User: A phenylalanine lies exposed on the sheet of ribosome-associated protein Y (PSrp-1) from Bacteroidota, and I have a 64-residue minibinder for that surface.

Target: MKITVQAMGLTPHQPLEEYLDKKLNKLDTFYDKILECQVFLKVENTSEKENKTTEIILAVPGDDIVVKKTCATFEEAIDKCYDIAKKLLIKKKEKN

Starting binder: SFLARFIYHMYQAKLRGLEGVTPEEKEMFRELDRAHDRNDNEEINRLHRKYRPLVEEFVRREEQ

Backbone model:
Amino acid sequence: MKITVQAMGLTPHQPLEEYLDKKLNKLDTFYDKILECQVFLKVENTSEKENKTTEIILAVPGDDIVVKKTCATFEEAIDKCYDIAKKLLIKKKEKN
Amino acid sequence: SFLARFIYHMYQAKLRGLEGVTPEEKEMFRELDRAHDRNDNEEINRLHRKYRPLVEEFVRREEQ
Repeated sequence: MKITVQAMGLTPHQPLEEYLDKKLNKLDTFYDKILECQVFLKVENTSEKENKTTEIILAVPGDDIVVKKTCATFEEAIDKCYDIAKKLLIKKKEKN
Repeated sequence: SFLARFIYHMYQAKLRGLEGVTPEEKEMFRELDRAHDRNDNEEINRLHRKYRPLVEEFVRREEQ
């Protein structure tokens, strides 16, 4: 699966792309028609501890799947997005 | 995808403090944010359908 990562207004300090690639490629096991995956990483302009946003767009037949989470770390936000995306892909497969 | 282009430009607009964003576009952004906070995928999809013409105009303007 093709995964594109865009860090909006920040320079990733850690190799999050490898974490994303490993985690998000597991989604292919739940639905076989994912055309591409686009990921946006953003630090919210807030004093809150939980200010790391990950938004993931899965290009699939029909409406795209869009999930977004804001957490204390990007890894946590990615994990939560993955869990939601997995559930939505399984649901989409059952309807087809 | 077109949706990814929208999301890219929306985040760029937010980084510049929403300069040049119309009141209708700001309300659209707020509605989308609320739907994401609730994990309401059906509402998110409904909003993208509802706002499709506004999204298209926003993207066209950002890419000129």

How do they meet?

Model: That residue is target F40. The binder's first helix covers it and nearby M8 and I57, while the other helices reach target D63 through K69, and L88. All structures and effects here come from computation, not experiment. Each variant is built on, and compared with, the best design so far, called the reference.

User: Binder Y11 touches target M8, F40 and K42 and hydrogen-bonds to E55; binder Q12 and L15 also touch M8. Do Y to K at position 11, Q to I at 12 and L to H at 15 cost any predicted binding?

Model: Yes, predicted binding drops. The variant cannot be placed reliably, so its contacts are unknown. Losing the ring beside target F40 may matter, but no substitution is isolated.

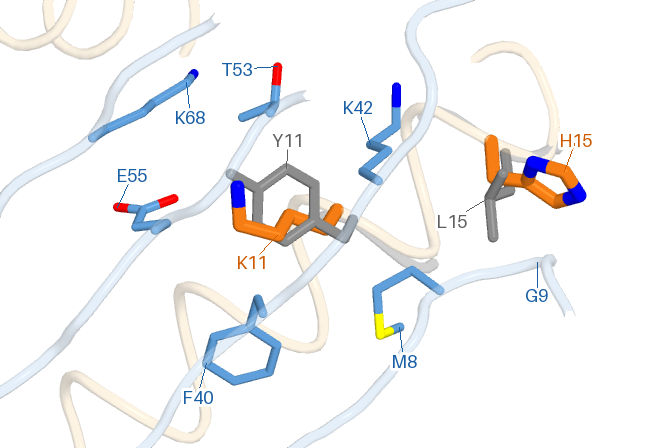
Y to K at 11 and L to H at 15, overlaid on the earlier pose, with old side chains gray, new ones orange and target residues, including M8, F40 and E55, blue. Throughout, dashed lines are the polar contacts of just the one model drawn; the description keeps to bonds found in a majority of the models.

User: Binder A4 touches target Q38. Could A to T at position 4 loosen the modelled grip?

Model: No, the modelled grip stays about the same. Threonine keeps target Q38 and adds F40, while binder L3 loses target I57, perhaps an even trade. The reference keeps alanine.

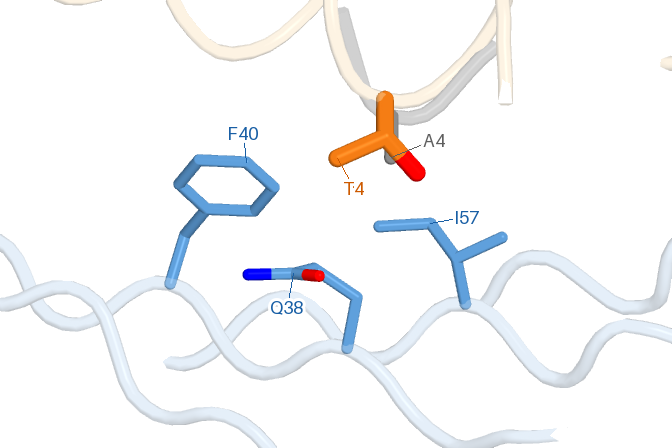
A to T at 4, with target Q38, F40 and I57.

User: Binder Y8 lies against target Q6, M8 and F40. Is Y to I at position 8 predicted to be stronger, weaker or no different?

Model: A weaker predicted binder, with no dependable placement. This lone substitution shows that tyrosine matters here, probably because its broad ring covers surface that isoleucine cannot.

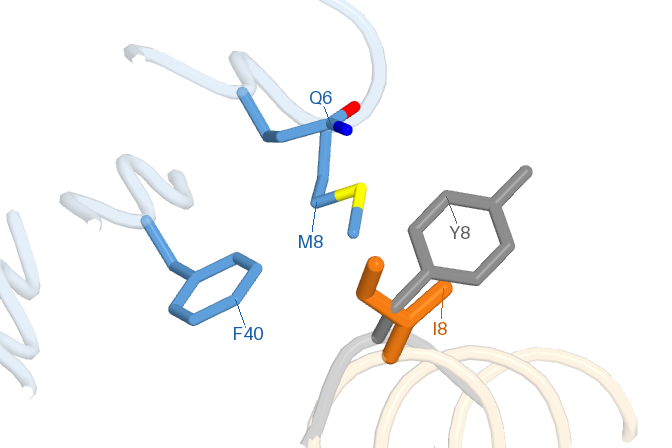
Y to I at 8, with target Q6, M8 and F40.

User: Binder L3 touches target I57, D64 and V66, with A4 and Y8 as before. Do L to V at position 3, A to W at 4 and Y to W at 8 reduce the computed hold?

Model: Yes, the computed hold is reduced. The arrangement is uncertain, though two tryptophans a helical turn apart may crowd the sheet.

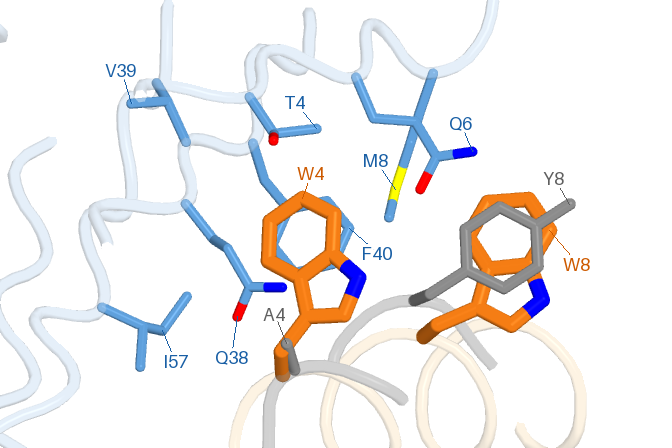
A to W at 4 and Y to W at 8, with target Q6, M8, Q38 and F40.

User: Binder H36 touches target V66 and K68, binder N41 touches L88, and Y11 covers F40. What do Y to Q at position 11, H to Y at 36 and N to D at 41 do to predicted affinity?

Model: They lower it sharply in the prediction, and no trustworthy structure emerges. Removing the Y11 ring is again a suspect, as is putting a charge beside the target's nonpolar L88.

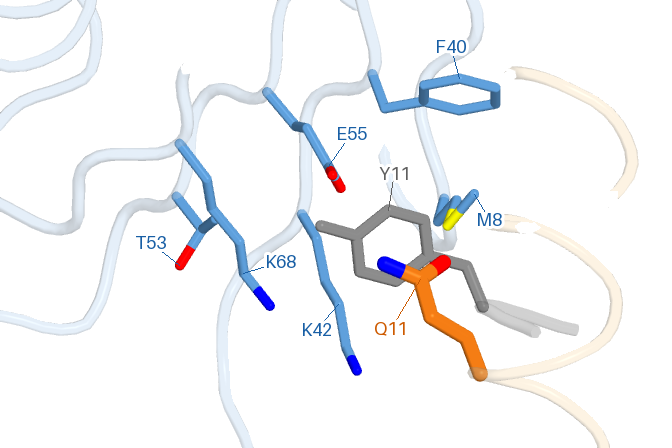
Y to Q at 11, with target M8, F40, K42 and E55.

User: Binder Y8 and Q12 share target M8, and binder N39 hydrogen-bonds to target K69. What happens with Y to K at position 8, Q to F at 12 and N to Y at 39?

Model: Predicted affinity falls. The contacts are unresolved, but the result fits the earlier cost of replacing Y8.

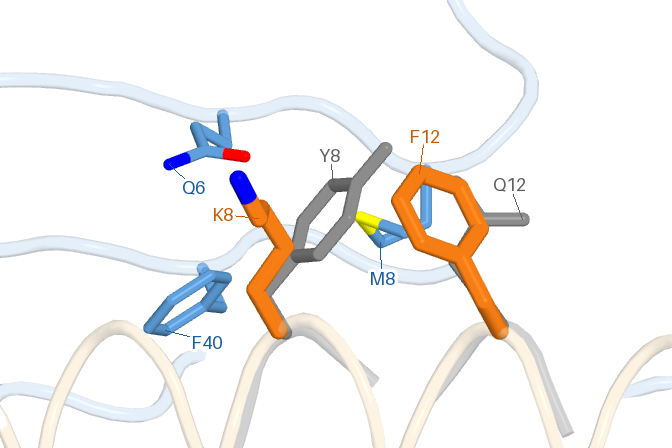
Y to K at 8 and Q to F at 12, with target Q6, M8 and F40.

User: Binder N41 rests against target L88. Does N to Q at position 41 cost any predicted binding?

Model: No, predicted binding improves greatly, and this becomes the reference. Q41 still touches target L88, and binder H36 gains V67, while binder S1 loses its backbone hydrogen bond to E36 and L3 leaves D64. The longer amide may seat the third helix better, though these contacts hardly explain so large a gain.

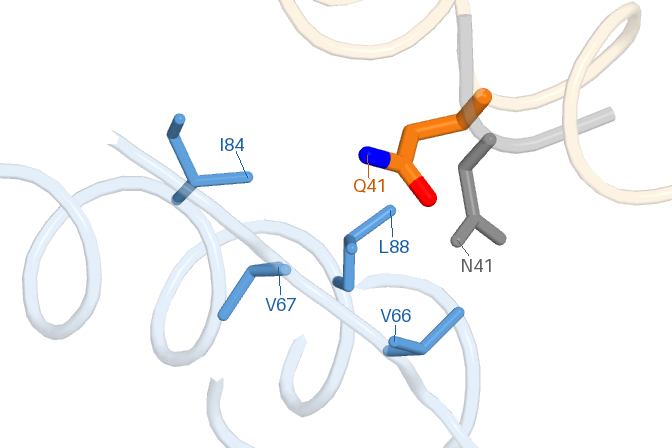
N to Q at 41, with target V66, V67, I84 and L88.

User: Binder A4 now grazes target Q38, F40 and I57; L15 touches target M8, and N39 bonds to K69. Could A to L at position 4, L to W at 15 and N to D at 39 loosen the modelled grip?

Model: Yes, the modelled grip loosens greatly. Yet L4 touches target I57, W15 keeps M8, and D39 forms a salt bridge with K69. The contacts do not explain the loss.

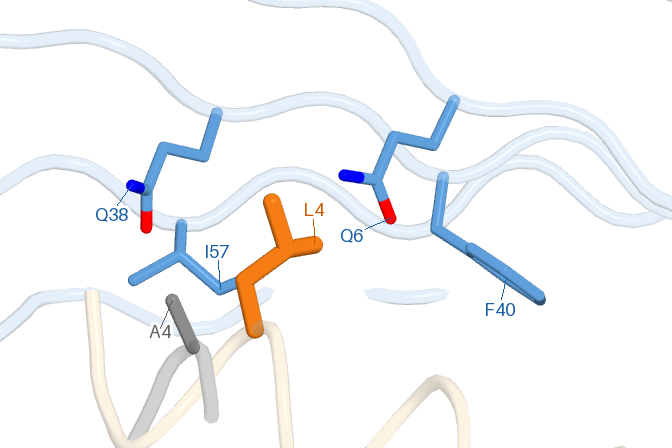
A to L at 4, with target Q38, F40 and I57.

User: Binder L3 touches target I57 and V66, I7 touches target F40, E55 and I57, and Q41 meets L88. How would you class L to I at position 3, I to F at 7 and Q to L at 41?

Model: A far weaker predicted binder, with no settled position. Phenylalanine may be too large for the space at 7, and the helpful glutamine is gone too.

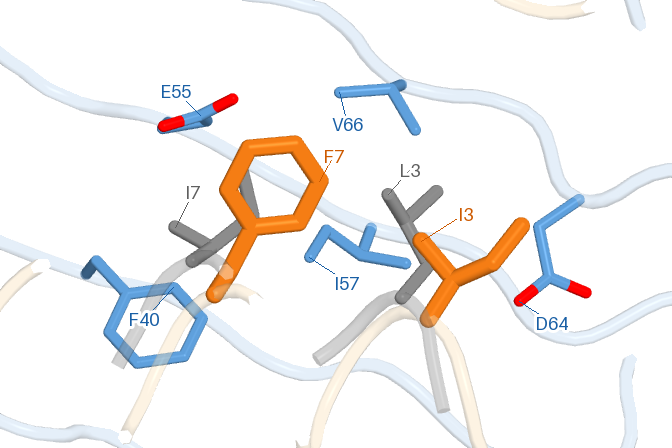
I to F at 7 and L to I at 3, with target F40, I57 and V66.

User: With binder L3 on target I57 and V66, L15 on M8 and Q41 on L88, do L to V at position 3, L to A at 15 and Q to F at 41 reduce the computed hold?

Model: Yes, the computed hold weakens. V3 touches target I57 and D64, F41 reaches V67, I84 and L88, and binder E42 pairs with target K91. However, A15 has no lasting contact and Y11 loses its packing against target E55. Losses along the first helix may outweigh the gains.

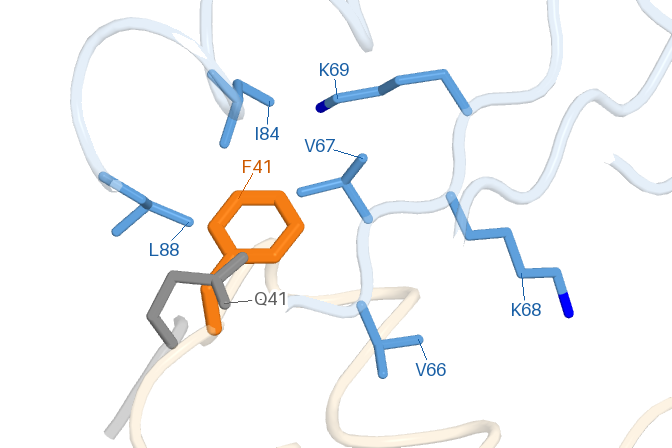
Q to F at 41, with target V67, I84 and L88.

User: Binder S1 skims target E36, Q38, I57 and D64, while L3 and I7 share target I57. What do S to T at position 1, L to E at 3 and I to R at 7 do?

Model: They lower predicted affinity steeply. No reliable complex results, plausibly because charged groups are costly to bury against target F40, I57 and V66.

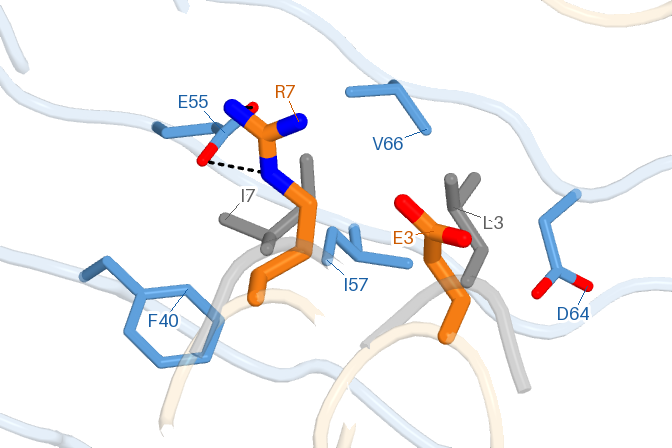
I to R at 7 and L to E at 3, with target F40, E55, I57 and V66.

User: Binder D33 forms a salt bridge with target K68, L3 touches I57 and V66, and N39 bonds to K69. What happens with L to Y at position 3, D to E at 33 and N to L at 39?

Model: Predicted affinity falls a long way, and the placement is uncertain. Tyrosine may crowd position 3, and leucine's side chain cannot replace the hydrogen bond at 39.

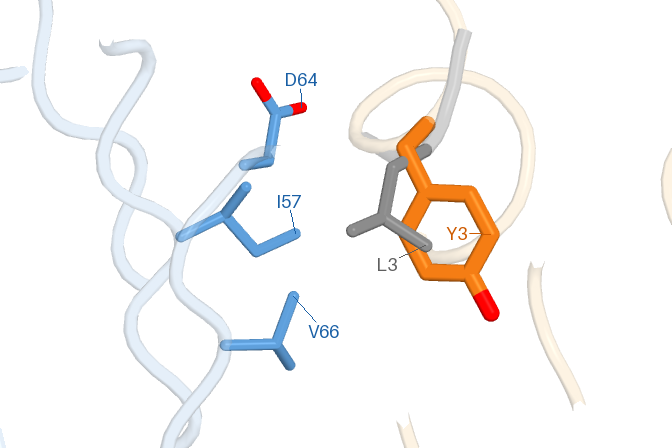
L to Y at 3, with target I57, D64 and V66.

User: Binder K14 sits near the like-charged target K68, H36 touches target V66, V67 and K68, and N45 has no stable partner. Do K to Q at position 14, H to F at 36 and N to H at 45 cost any predicted binding?

Model: No, predicted binding improves, and all three enter the reference. Q14 grazes target K42, F36 touches V66, and H45 lies against D63 and D64, hydrogen-bonding to the D64 backbone. Binder D37 takes over the K68 salt bridge from D33, and L3 leaves target I57 and V66. Less repulsion and a better-held target loop are both plausible causes.

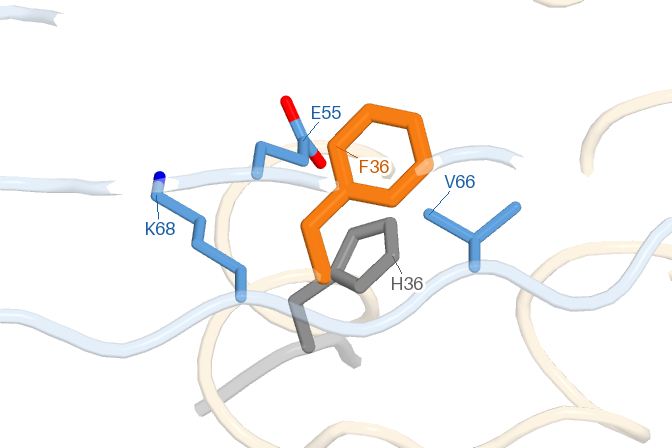
H to F at 36, with the old binder overlaid on the new pose beside target E55, V66 and K68.

User: Binder Q12 touches target M8, D33 only brushes K68, and F36 rests on V66. Could Q to R at position 12, D to E at 33 and F to R at 36 loosen the modelled grip?

Model: No, the modelled grip tightens, making this the reference. R12 only skims target M8, but E33 forms a salt bridge with K68, and R36 with E55, despite lying near K68. Binder Q14 gains a hydrogen bond to target K42, and L15 reaches G9. Charge pairing probably helps, though E33 also appears in a losing variant and no substitution earns sole credit.

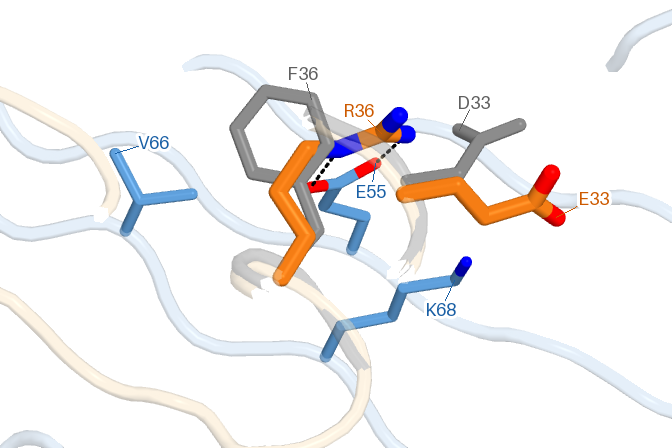
F to R at 36 and D to E at 33, with target E55, V66 and K68.

User: Binder L15 covers target M8 and G9, R36 pairs with E55, and N39 now bonds to the K68 backbone. Stronger, weaker or unchanged in prediction: L to K at position 15, R to A at 36 and N to D at 39?

Model: A weaker predicted binder. K15 just brushes target G9, A36 touches K68, and D39 pairs with K69. That apparently cannot repay the lost packing at 15 and the lost salt bridges from binder R36 to E55 and R49 to D63.

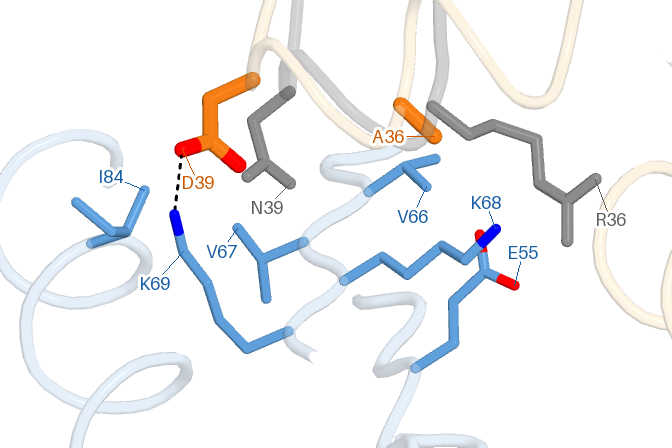
N to D at 39 and R to A at 36, with target E55, K68 and K69.

User: Binder S1 hydrogen-bonds to target E36 and D64, Q14 to K42, and Y11 to E55 while covering M8, F40 and K42. Do S to A at position 1, Y to R at 11 and Q to S at 14 reduce the computed hold?

Model: Yes, the computed hold is greatly reduced. A1 bonds through its backbone to target D64, and R11 touches F40 and pairs with E55, but S14 has no steady partner and binder I7 leaves F40. A salt bridge seems a poor replacement for the ring's broad coverage.

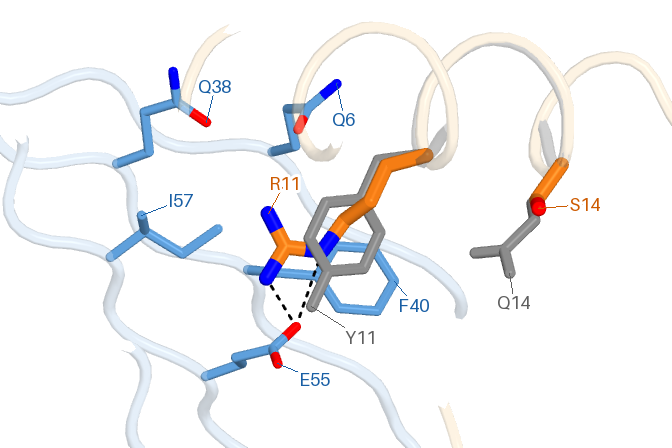
Y to R at 11 and Q to S at 14, with the old binder overlaid on the new pose beside target Q38, F40 and E55.

User: Binder A4 touches target Q38 and I57, with S1 and Y11 back in their reference contacts. What do S to R at position 1, A to N at 4 and Y to E at 11 do?

Model: They lower predicted affinity greatly. R1 only grazes target E36 and D64, while N4 hydrogen-bonds to Q38. E11 keeps target M8 and pairs with K42, but leaves F40 and sits near the negative E55. Repulsion and lost packing probably contribute, as may the broken bridge from binder E33 to target K68.

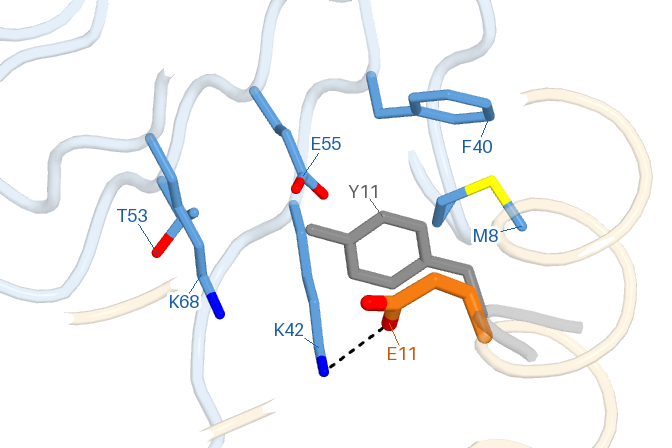
Y to E at 11, with target M8, F40, K42 and E55.

User: Which design is best overall?

Model: The reference carrying R12, Q14, E33, R36, Q41 and H45. It is predicted to bind far better than the start, with a confidently modelled interface.

Final binder: SFLARFIYHMYRAQLRGLEGVTPEEKEMFRELERARDRNDQEEIHRLHRKYRPLVEEFVRREEQ

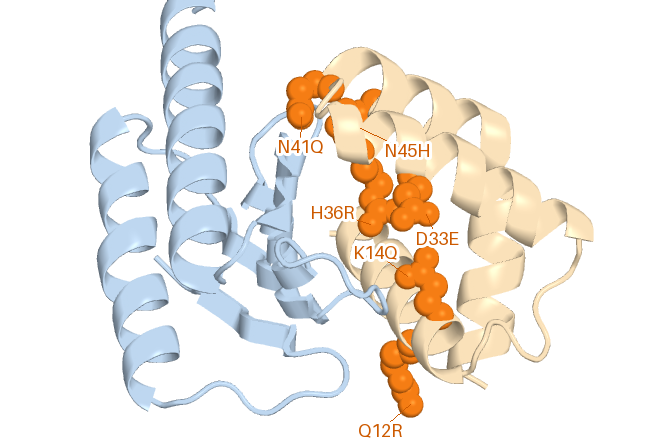
The final complex, with the target pale blue, the binder pale orange and side chains that differ from the start as orange spheres.

User: What does this target want from a binder?

Model: The predictions favor tyrosines at binder 8 and 11 over target M8 and F40, flanked by nonpolar I7 and L15 and a small residue at 4. Of the tyrosines, only Y8 is tested alone, but every variant replacing Y11 loses.

Around that core they favor polar partners. Glutamine at 41 is the clearest, touching target L88 and, in the final model, hydrogen-bonding to the V66 backbone. Grouped substitutions support neutral Q14 by target K42, acidic side chains facing K68, R36 facing E55, and H45 alongside R49 at the target's D63 loop.

The predictions argue against charges at binder 7, 8 or 11, bulk at 4, and giving up the N39 hydrogen bond, although these warnings all come from combined substitutions. New salt bridges do not rescue the variants that lose packing over target M8 and F40.